# Nanobody replacements against a Streptomyces MarR-type protein

The target is an HTH marR-type domain-containing protein from Streptomyces.

Target sequence: MEPETFPEELADALVGVQRLIRRRLRREMPDPRLRGAEAELLRLVVTRPGVGISDAAKDLGLAANSVSTLVNQLARAGYLVRETDPADRRAARLLPTPAAGARLREWRRRRADLVRRQVSRLDEADREALHAAIPALRKLADALHEEAEES

Starting nanobody, numbered sequentially along its chain: QVQLQESGGGLVQAGGSLRLSCTTSGFTSSKVILSWFRQAPGEEREFVGAIFLDDGSAYYADSVKGRFTISRDNAKNTFYLQMNSLKTEDTAVYYCAAVEWKEDKYDDFVPSAYWGQGTQVTVSS

Modelled complex:
């Protein structure tokens, strides 16, 4: 394998696999409203409780009115709560509910089940190759994480 | 295993005060959001307030701001809901609830959620 083509091929494979996993989970999820942008907003709020709509919009690359619409949908579904900012009654801070945590855990479980099913259909050589690659993928993730923290 | 145990509910006159406790155990992470919810008969559960274990920040629903305060006792693994200036509208079963997640090195997380059994608060006129 030529060293110069391998990094490009790896990047394409990782993106492709992730995109296909997301597409299949969208079809299999019982509640399709927690796909795409709703799931990303909910994930952001769980990890940064108290985030405002403006900051969430910046982080998600969405217009503020689009985030406000998603917030309304998630609040009606029982996944988010708005708190009015005491200093600015028009500003909102977003908090997750316990239902949000349970829903994201279910999504993660279904993702693992999907991957397990697909890996079981691979031949043994391919399963072994993927398994052996996991430590290297973790090191790559560590390197990417450390560079982002140093900014 | 995570356990949440509410206590301190009871009957109180309007204008009075009551303090609820939520004793916690079994968390494996410092990333926990502890929330109080309440449910009146025939109503959906309503958010009351939350506190973050990580930094102690507290947040409140508009209907209780200025009247209710959430605090914690780190040594006892206990969080409190101090309810002042109680109104008959505050009558409900109050639940302690939690979302726990673990940071992993991939900037992802594994969330878990838990509910307590509830404690009745009744505010009489």
């Amino acid at each position: 394998m030529e060293p110069e083509t391998f990094p490009e091929e790896l990047a394409d494979a990782l993106v492709g696999v992730q995109r296909l996993i997301r597409r299949r989970l969208r079809r299999e999820m019982p509640d399709p409203r927690l796909r795409g942008a709703e799931a990303e907003l909910l994930r952001l709020v769980v990890t940064r409780p108290g985030v405002g709509i403006s900051d969430a919009a910046k982080d998600l690359g969405l217009a503020a009115n689009s985030v406000s619409t998603l917030v309304n949908q998630l609040a009606r579904a029982g996944y988010l709560v708005r708190e009015t900012d005491p200093a600015d009654r028009r500003a909102a801070r977003l908090l997750p509910t316990p239902a949000a945590g349970a829903r994201l855990r279910e999504w993660r479980r279904r993702r693992a089940d999907l991957v397990r099913r697909q890996v079981s259909r691979l031949d043994e050589a391919d399963r072994e190759a993927l398994h052996a690659a996991i430590p290297a993928l973790r090191k790559l993730a560590d390197a990417l994480h450390e560079e982002a923290e140093e900014s | 295993q995570v356990q949440l145990q509410e206590s301190g509910g009871g009957l109180v006159q309007a204008g009075g005060s009551l303090r609820l406790s939520c004793t916690t155990s079994g968390f494996t992470s410092s990333k926990v959001i502890l929330s109080w919810f309440r449910q009146a008969p025939g109503e959906e559960r309503e958010f009351v307030g939350a506190i973050f274990l990580d930094d102690g920040s507290a947040y409140y629903a508009d209907s209780v701001k200025g009247r209710f305060t959430i605090s914690r006792d780190n040594a006892k693994n206990t969080f409190y809901l101090q309810m002042n200036s109680l109104k008959t509208e505050d009558t409900a079963v109050y639940y302690c609830a939690a979302v726990e997640w673990k940071e992993d090195k991939y900037d992802d997380f594994v969330p878990s959620a838990y509910w307590g059994q509830g404690t009745q608060v009744t505010v009489s006129s």

All structures and binding effects here are computed estimates that only experiments could confirm.

## The binder's CDR2 and CDR3 loops

What happens with P to Y at position 111 and A to M at position 113, both in CDR3? The design ranks worse than the start, which remains the current lead. Neither nanobody can be placed reliably on the target, so contacts cannot explain the difference.

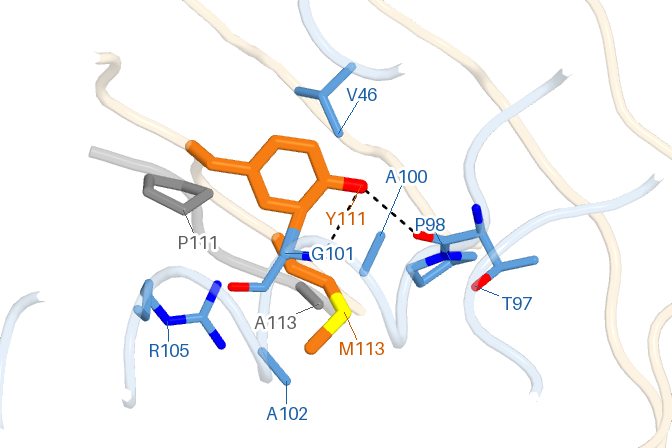
P to Y at position 111 and A to M at position 113, with old side chains gray, new ones orange, and target residues including G101 and R105 blue. The close-ups each come from a single predicted structure, whose polar contacts are dashed; the text goes by what most predictions agree on, which may be fewer bonds.

How does W to F at position 101 of CDR3 fare? It is predicted to impair binding. Phenylalanine is smaller and lacks tryptophan's hydrogen-bond donor, but the binding geometry is still too uncertain to say whether either matters.

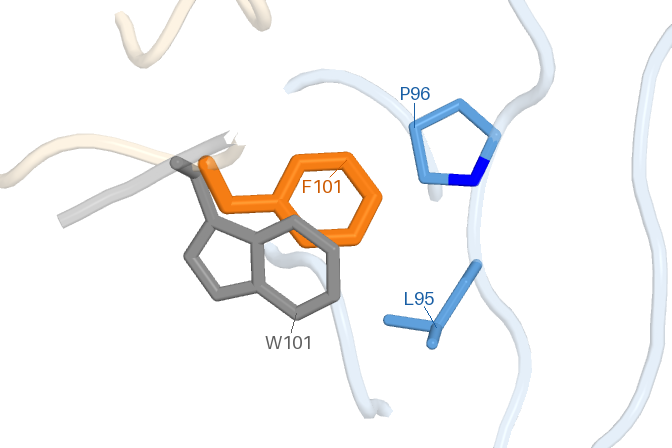
W to F at position 101, overlaid near target L95 and P96.

What about F to Y at position 52 and Y to F at position 59 in CDR2, with Y to K at position 106 in CDR3? This design comes out behind the start in the prediction. With three replacements and no dependable placement, the cause is unclear.

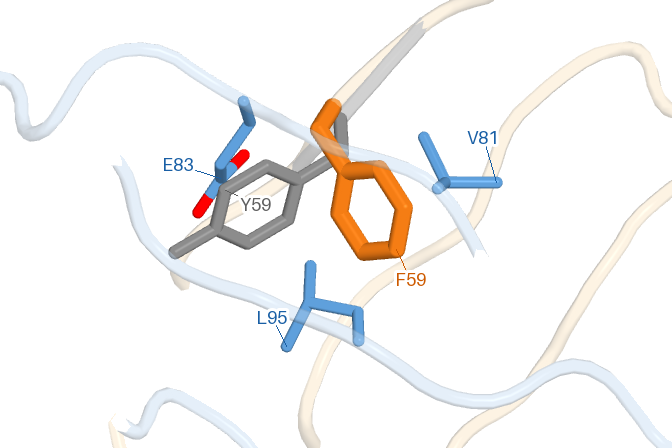
Y to F at position 59, overlaid near target V81, E83 and L95.

What follows from A to T at position 58 in CDR2, with F to L at position 109 and A to G at position 113 in CDR3? The design ranks far better and becomes the current lead, carrying all three forward.

The nanobody now has a well-defined placement. Its L109 rests against target R43, V46 and T47 and makes a backbone hydrogen bond to target R108. Binder G113 grazes target P98, G101 and A102, while binder T58 has no consistent contact. Smaller side chains may let CDR3 settle against the helices, though no single replacement can be credited.

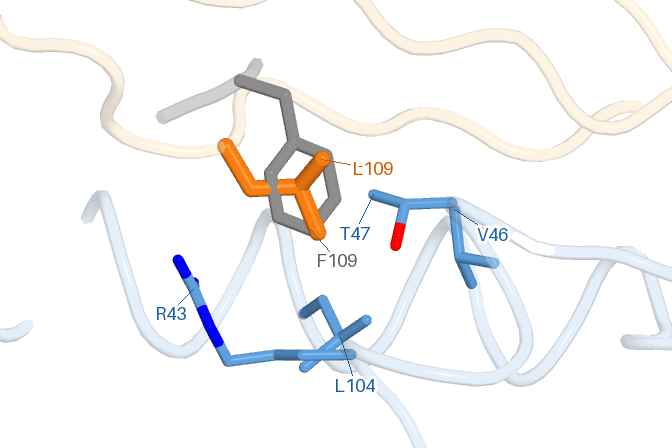
F to L at position 109, beside target R43, V46, T47 and L104.

## CDR3 along the target's helices

How does CDR3 respond to P to H at position 111? The predicted effect is negative. Proline sits against target G101, L104 and R105. Histidine reaches target V46 and forms hydrogen bonds with G101 and R105, but gives up L104, and binder D104 loses its salt bridge to target R108. The larger, polar ring may shift the loop unfavorably.

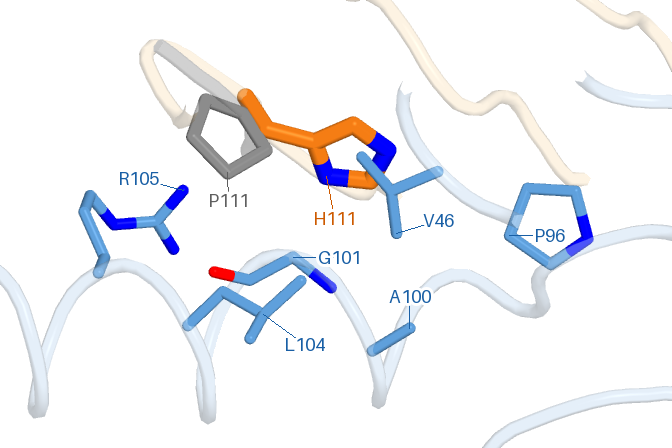
P to H at position 111, near target V46, G101, L104 and R105.

What if I to L at position 33 in CDR1 joins D to G at position 108 and P to A at position 111? The combination is predicted to be neutral and is not kept. Binder L33 and A111 touch the target more lightly than their predecessors, and glycine removes the salt bridges to target R43, R108 and R111. Either those bridges contribute little, or another replacement offsets their loss.

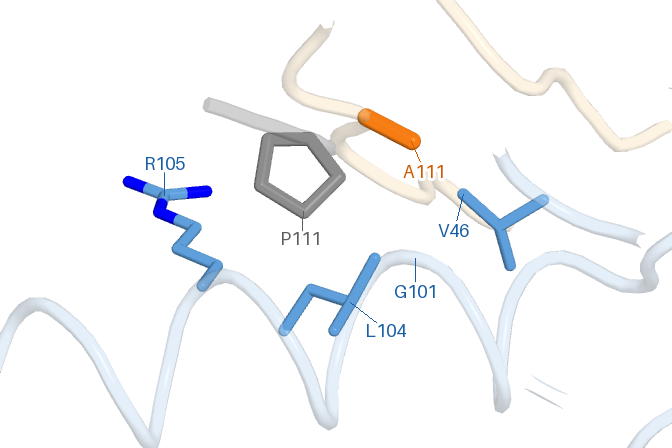
P to A at position 111, near target V46, G101, L104 and R105.

How do K to W at position 105, Y to W at position 106 and S to D at position 112 act together in CDR3? They rank about level with the current lead, which stays. Binder K105 no longer brings a like charge near target R138, the tryptophans together cover target R138, A141 and D142, and binder D112 forms a salt bridge with target R105. Losing the bridge between binder D104 and target R108 may cancel some of these gains.

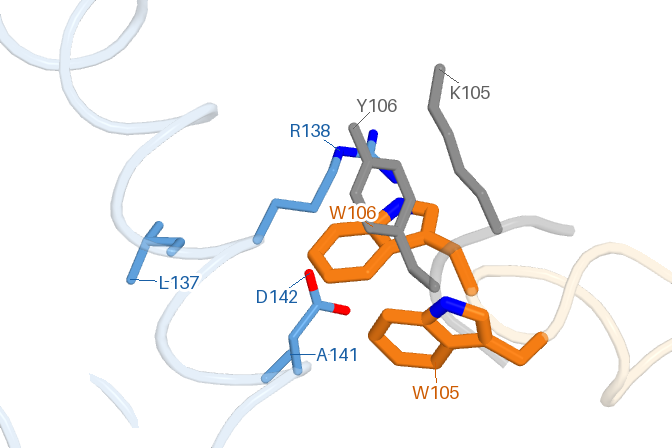
K to W at position 105 and Y to W at position 106, overlaid near target R138, A141 and D142.

What comes of W to H at position 101, K to M at position 105 and G to Q at position 113? They are predicted to impair binding greatly. In the current lead, binder W101 lies against target V46, T47 and P49, but the new design cannot be placed reliably. Glutamine may crowd the helix that glycine only skims, although its effect is not isolated.

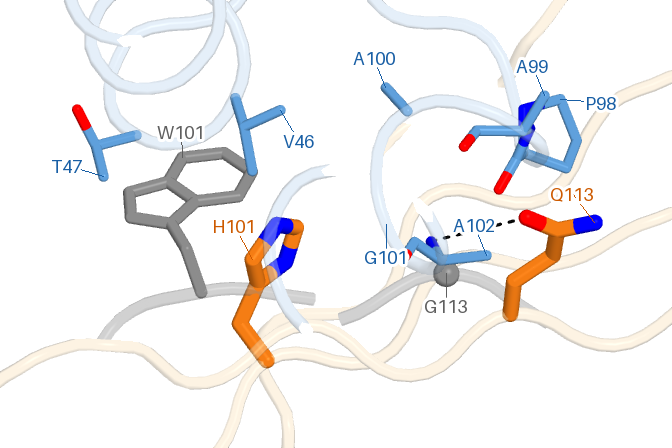
G to Q at position 113 and W to H at position 101, with target V46, T47, P98 and A102.

Where does P to F at position 111 rank? It ranks worse than the current lead. Phenylalanine spreads over target V46, P96, A100, G101 and L104, yet binder W101 loses target V46 and T47, and binder V99 loses target P96. As with histidine, a large ring here seems to gain contacts at its neighbors' expense.

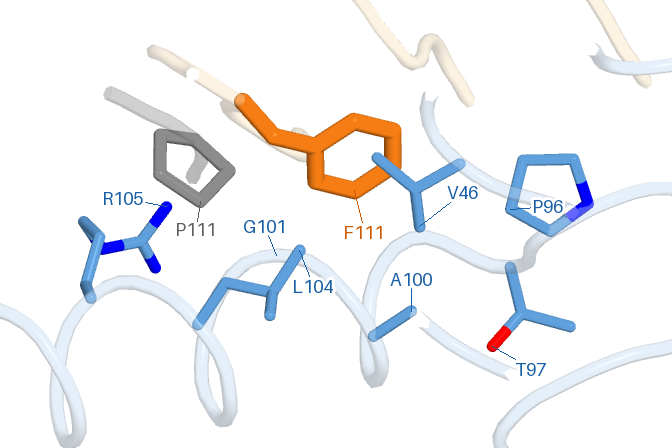
P to F at position 111, among target V46, P96, G101 and L104.

What do A to N at position 98 and S to K at position 112 do in CDR3? The pair is predicted to be deleterious. Asparagine, like alanine, only brushes target P98, while lysine loses serine's light contacts with target G101, A102 and R105. Repulsion from that arginine is plausible, but the replacements are not tested separately.

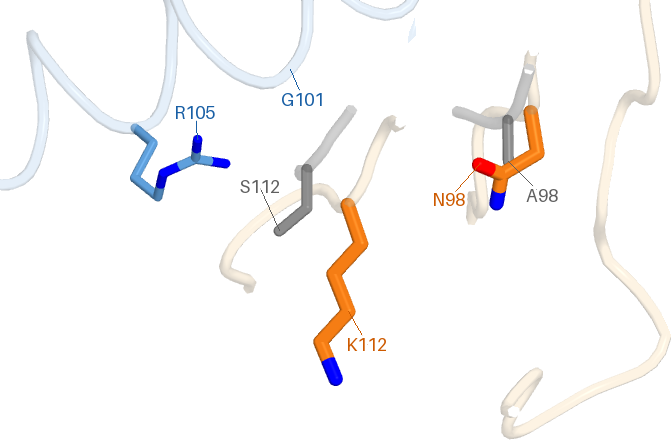
S to K at position 112 and A to N at position 98, with target G101 and R105.

What about three adjacent replacements, S to D at position 112, G to D at position 113 and Y to N at position 114? The design comes out far behind in the prediction. The original residues lightly touch the target between P98 and R105, whereas the new design's placement is uncertain. Binder D112 is tolerated in an earlier combination, so suspicion falls on the other two, especially as both designs that replace binder G113 lose their defined placement.

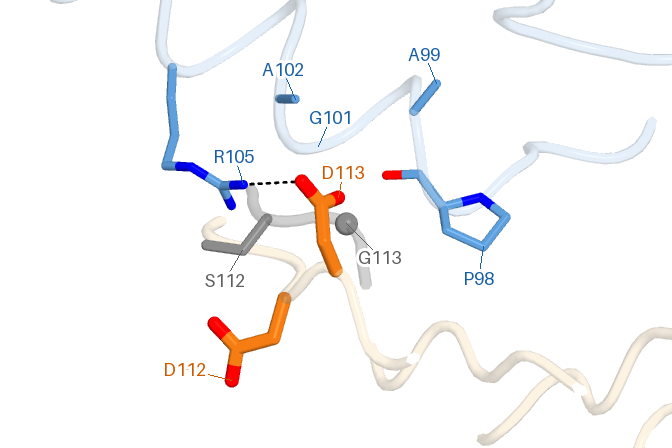
G to D at position 113 and S to D at position 112, near target P98, A102 and R105.

## CDR1 and the center of CDR3

What results from I to L at position 33 with K to P at position 105? The pair is predicted to improve binding, and both enter the current lead.

Binder residue 33 shifts from target P49 and P96 to L95, while binder Y59, Y60 and K65 gain contacts with target E83 on a strand. Proline only skims target R138 and D142, but it removes a positive charge beside that arginine and may stiffen the loop. Earlier combinations containing binder L33 or replacing binder K105 bring no gain, so the credit cannot be divided.

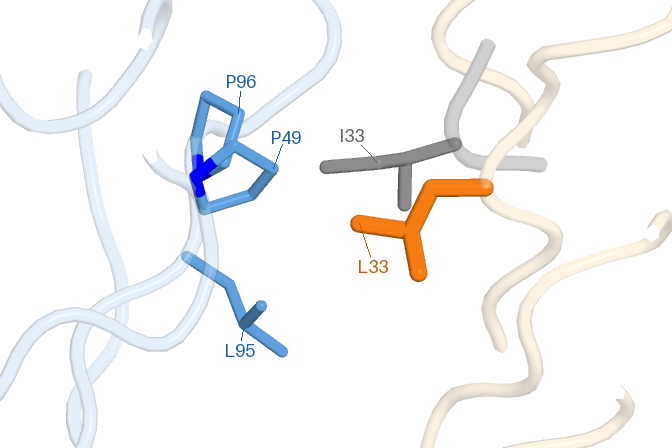
I to L at position 33, beside target P49, L95 and P96.

How does P to A at position 111 behave alone in this background? Its predicted effect is positive, and it is carried forward. Proline here contacts target V46, G101 and R105, whereas alanine nestles against target L104. Binder L33 adds target P49 and P96, and framework residue F37 reaches target P98. Given the histidine and phenylalanine results, a small side chain probably lets the surrounding surfaces fit together more closely.

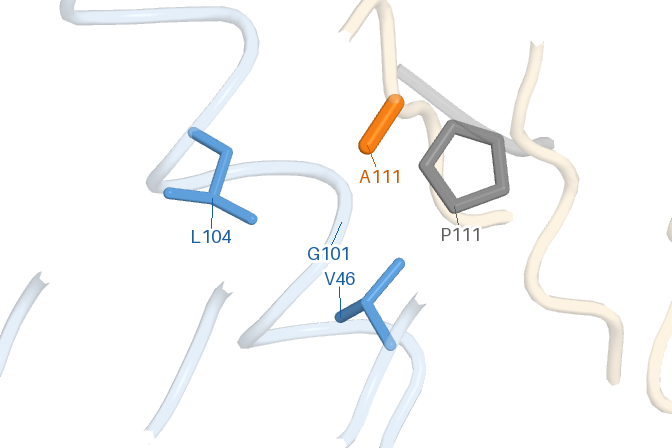
P to A at position 111, beside target V46, G101 and L104.

## Polar and aromatic contacts of CDR3

What is the effect of A to E at position 98 with D to Q at position 107? Predicted binding is essentially unchanged, and the current lead stays. Binder residue 98 still only grazes target P98. Glutamine keeps aspartate's contact with target H145 without the hydrogen bond, suggesting that this bond is dispensable.

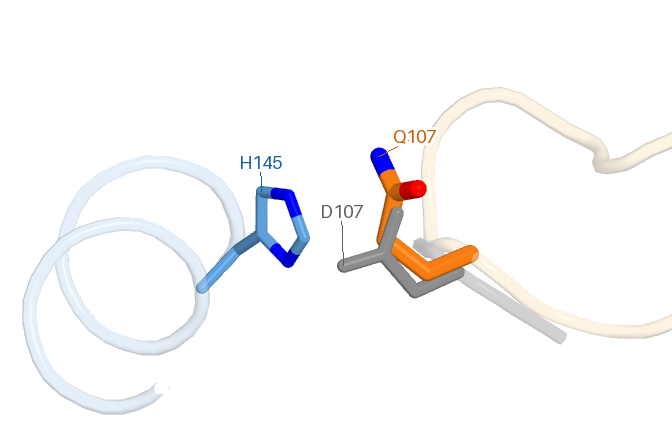
D to Q at position 107, next to target H145.

How does W to K at position 101 compare? It comes out behind in the prediction. Tryptophan touches target V46 and T47 and hydrogen-bonds to the V46 backbone, while lysine keeps only the packing against V46. Binder D107 also trades target H145 for target R108 and R111, and binder D108 loses its bridge to target R108. A positive charge may unsettle the loop on this arginine-rich surface.

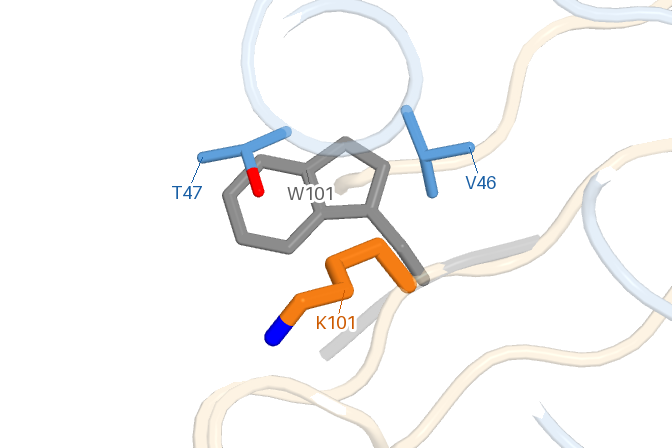
W to K at position 101, beside target V46 and T47.

What happens with P to Y at position 105, Y to S at position 106 and S to N at position 112? The design ranks worse. Binder residue 106 loses target R138 and A141, and the new Y105 recovers only A141. Binder N112 touches target R105 without serine's hydrogen bond, and binder D108 loses its bridge to target R43. The missing ring at position 106 is a plausible cause, though not an isolated one.

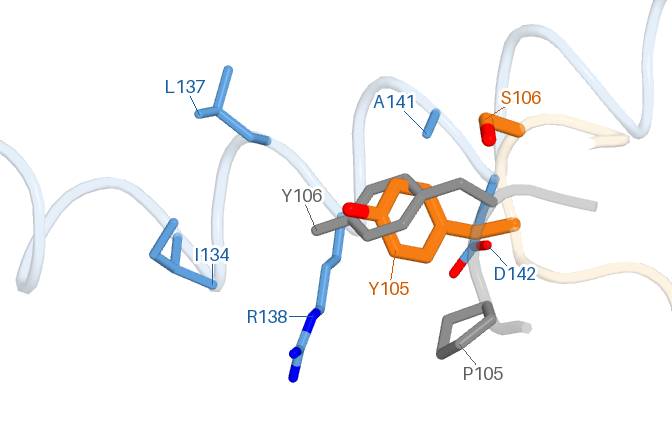
P to Y at position 105 and Y to S at position 106, near target L137, R138 and A141.

And S to T at position 112 alone? It is predicted to be neutral, so serine stays. Threonine leans against target R105 instead of hydrogen-bonding to it, which suggests that either small polar residue serves here.

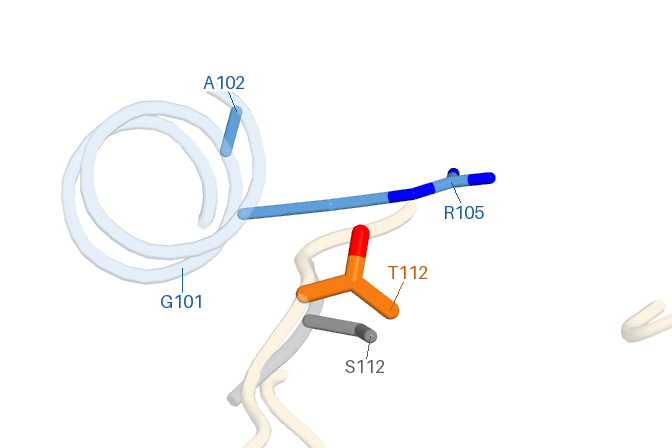
S to T at position 112, near target G101, A102 and R105.

What does W to T at position 101 do? It ranks about the same as the current lead and is not kept. Threonine retains contact with target V46, without the backbone hydrogen bond or the contact with target T47, while binder T58 gains a backbone hydrogen bond to target R93. A large ring thus appears optional, and lysine's penalty may reflect its charge or shape more than the loss of tryptophan.

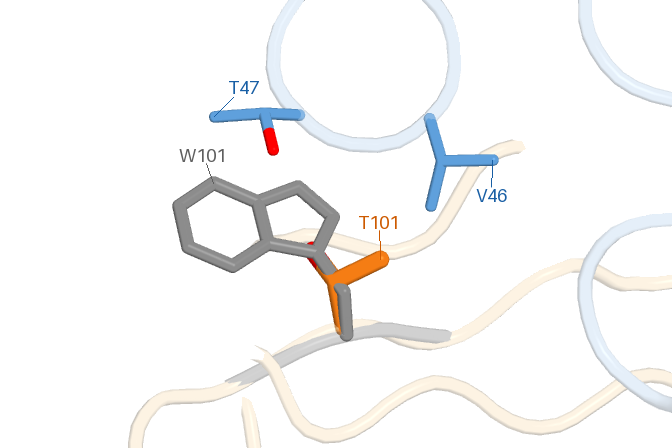
W to T at position 101, beside target V46 and T47.

## The whole interface

The best design overall ranks far better than the start and has a confidently predicted interface. It differs from the start by carrying L33, T58, P105, L109, A111 and G113.

Its sequence: QVQLQESGGGLVQAGGSLRLSCTTSGFTSSKVLLSWFRQAPGEEREFVGAIFLDDGSTYYADSVKGRFTISRDNAKNTFYLQMNSLKTEDTAVYYCAAVEWKEDPYDDLVASGYWGQGTQVTVSS

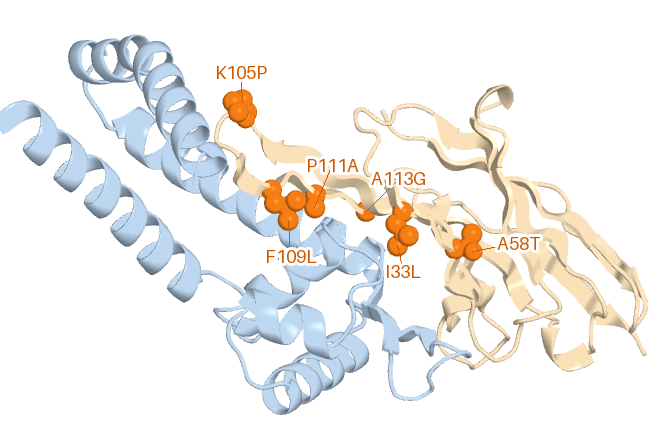
The final complex, with the target pale blue, the binder pale orange and side chains that differ from the start as orange spheres.

The predictions favor a CDR3 with compact side chains against the target's helices. Alanine at binder position 111, facing target L104, has the most direct support. Leucine at 109, against target R43 and T47, and glycine at 113 belong to the combination with the largest predicted gain.

Around them, the favored design covers target P49 and L95 to P98 with largely hydrophobic residues, including binder L33, F37, F47, Y59 and V99. Binder P105 and Y106 offer uncharged surfaces to target R138. Acidic binder D104 and D108 meet the cluster of target R43, R108 and R111, although D108 is removed in one combination without a net cost. Binder position 101 accepts tryptophan or threonine, and position 112 accepts serine or threonine.

The predictions disfavor large rings at binder position 111 and lysine at 101. Less certainly, because the evidence comes from combined replacements, they also argue against larger residues at 113, lysine at 112 and removing the aromatic ring at 106.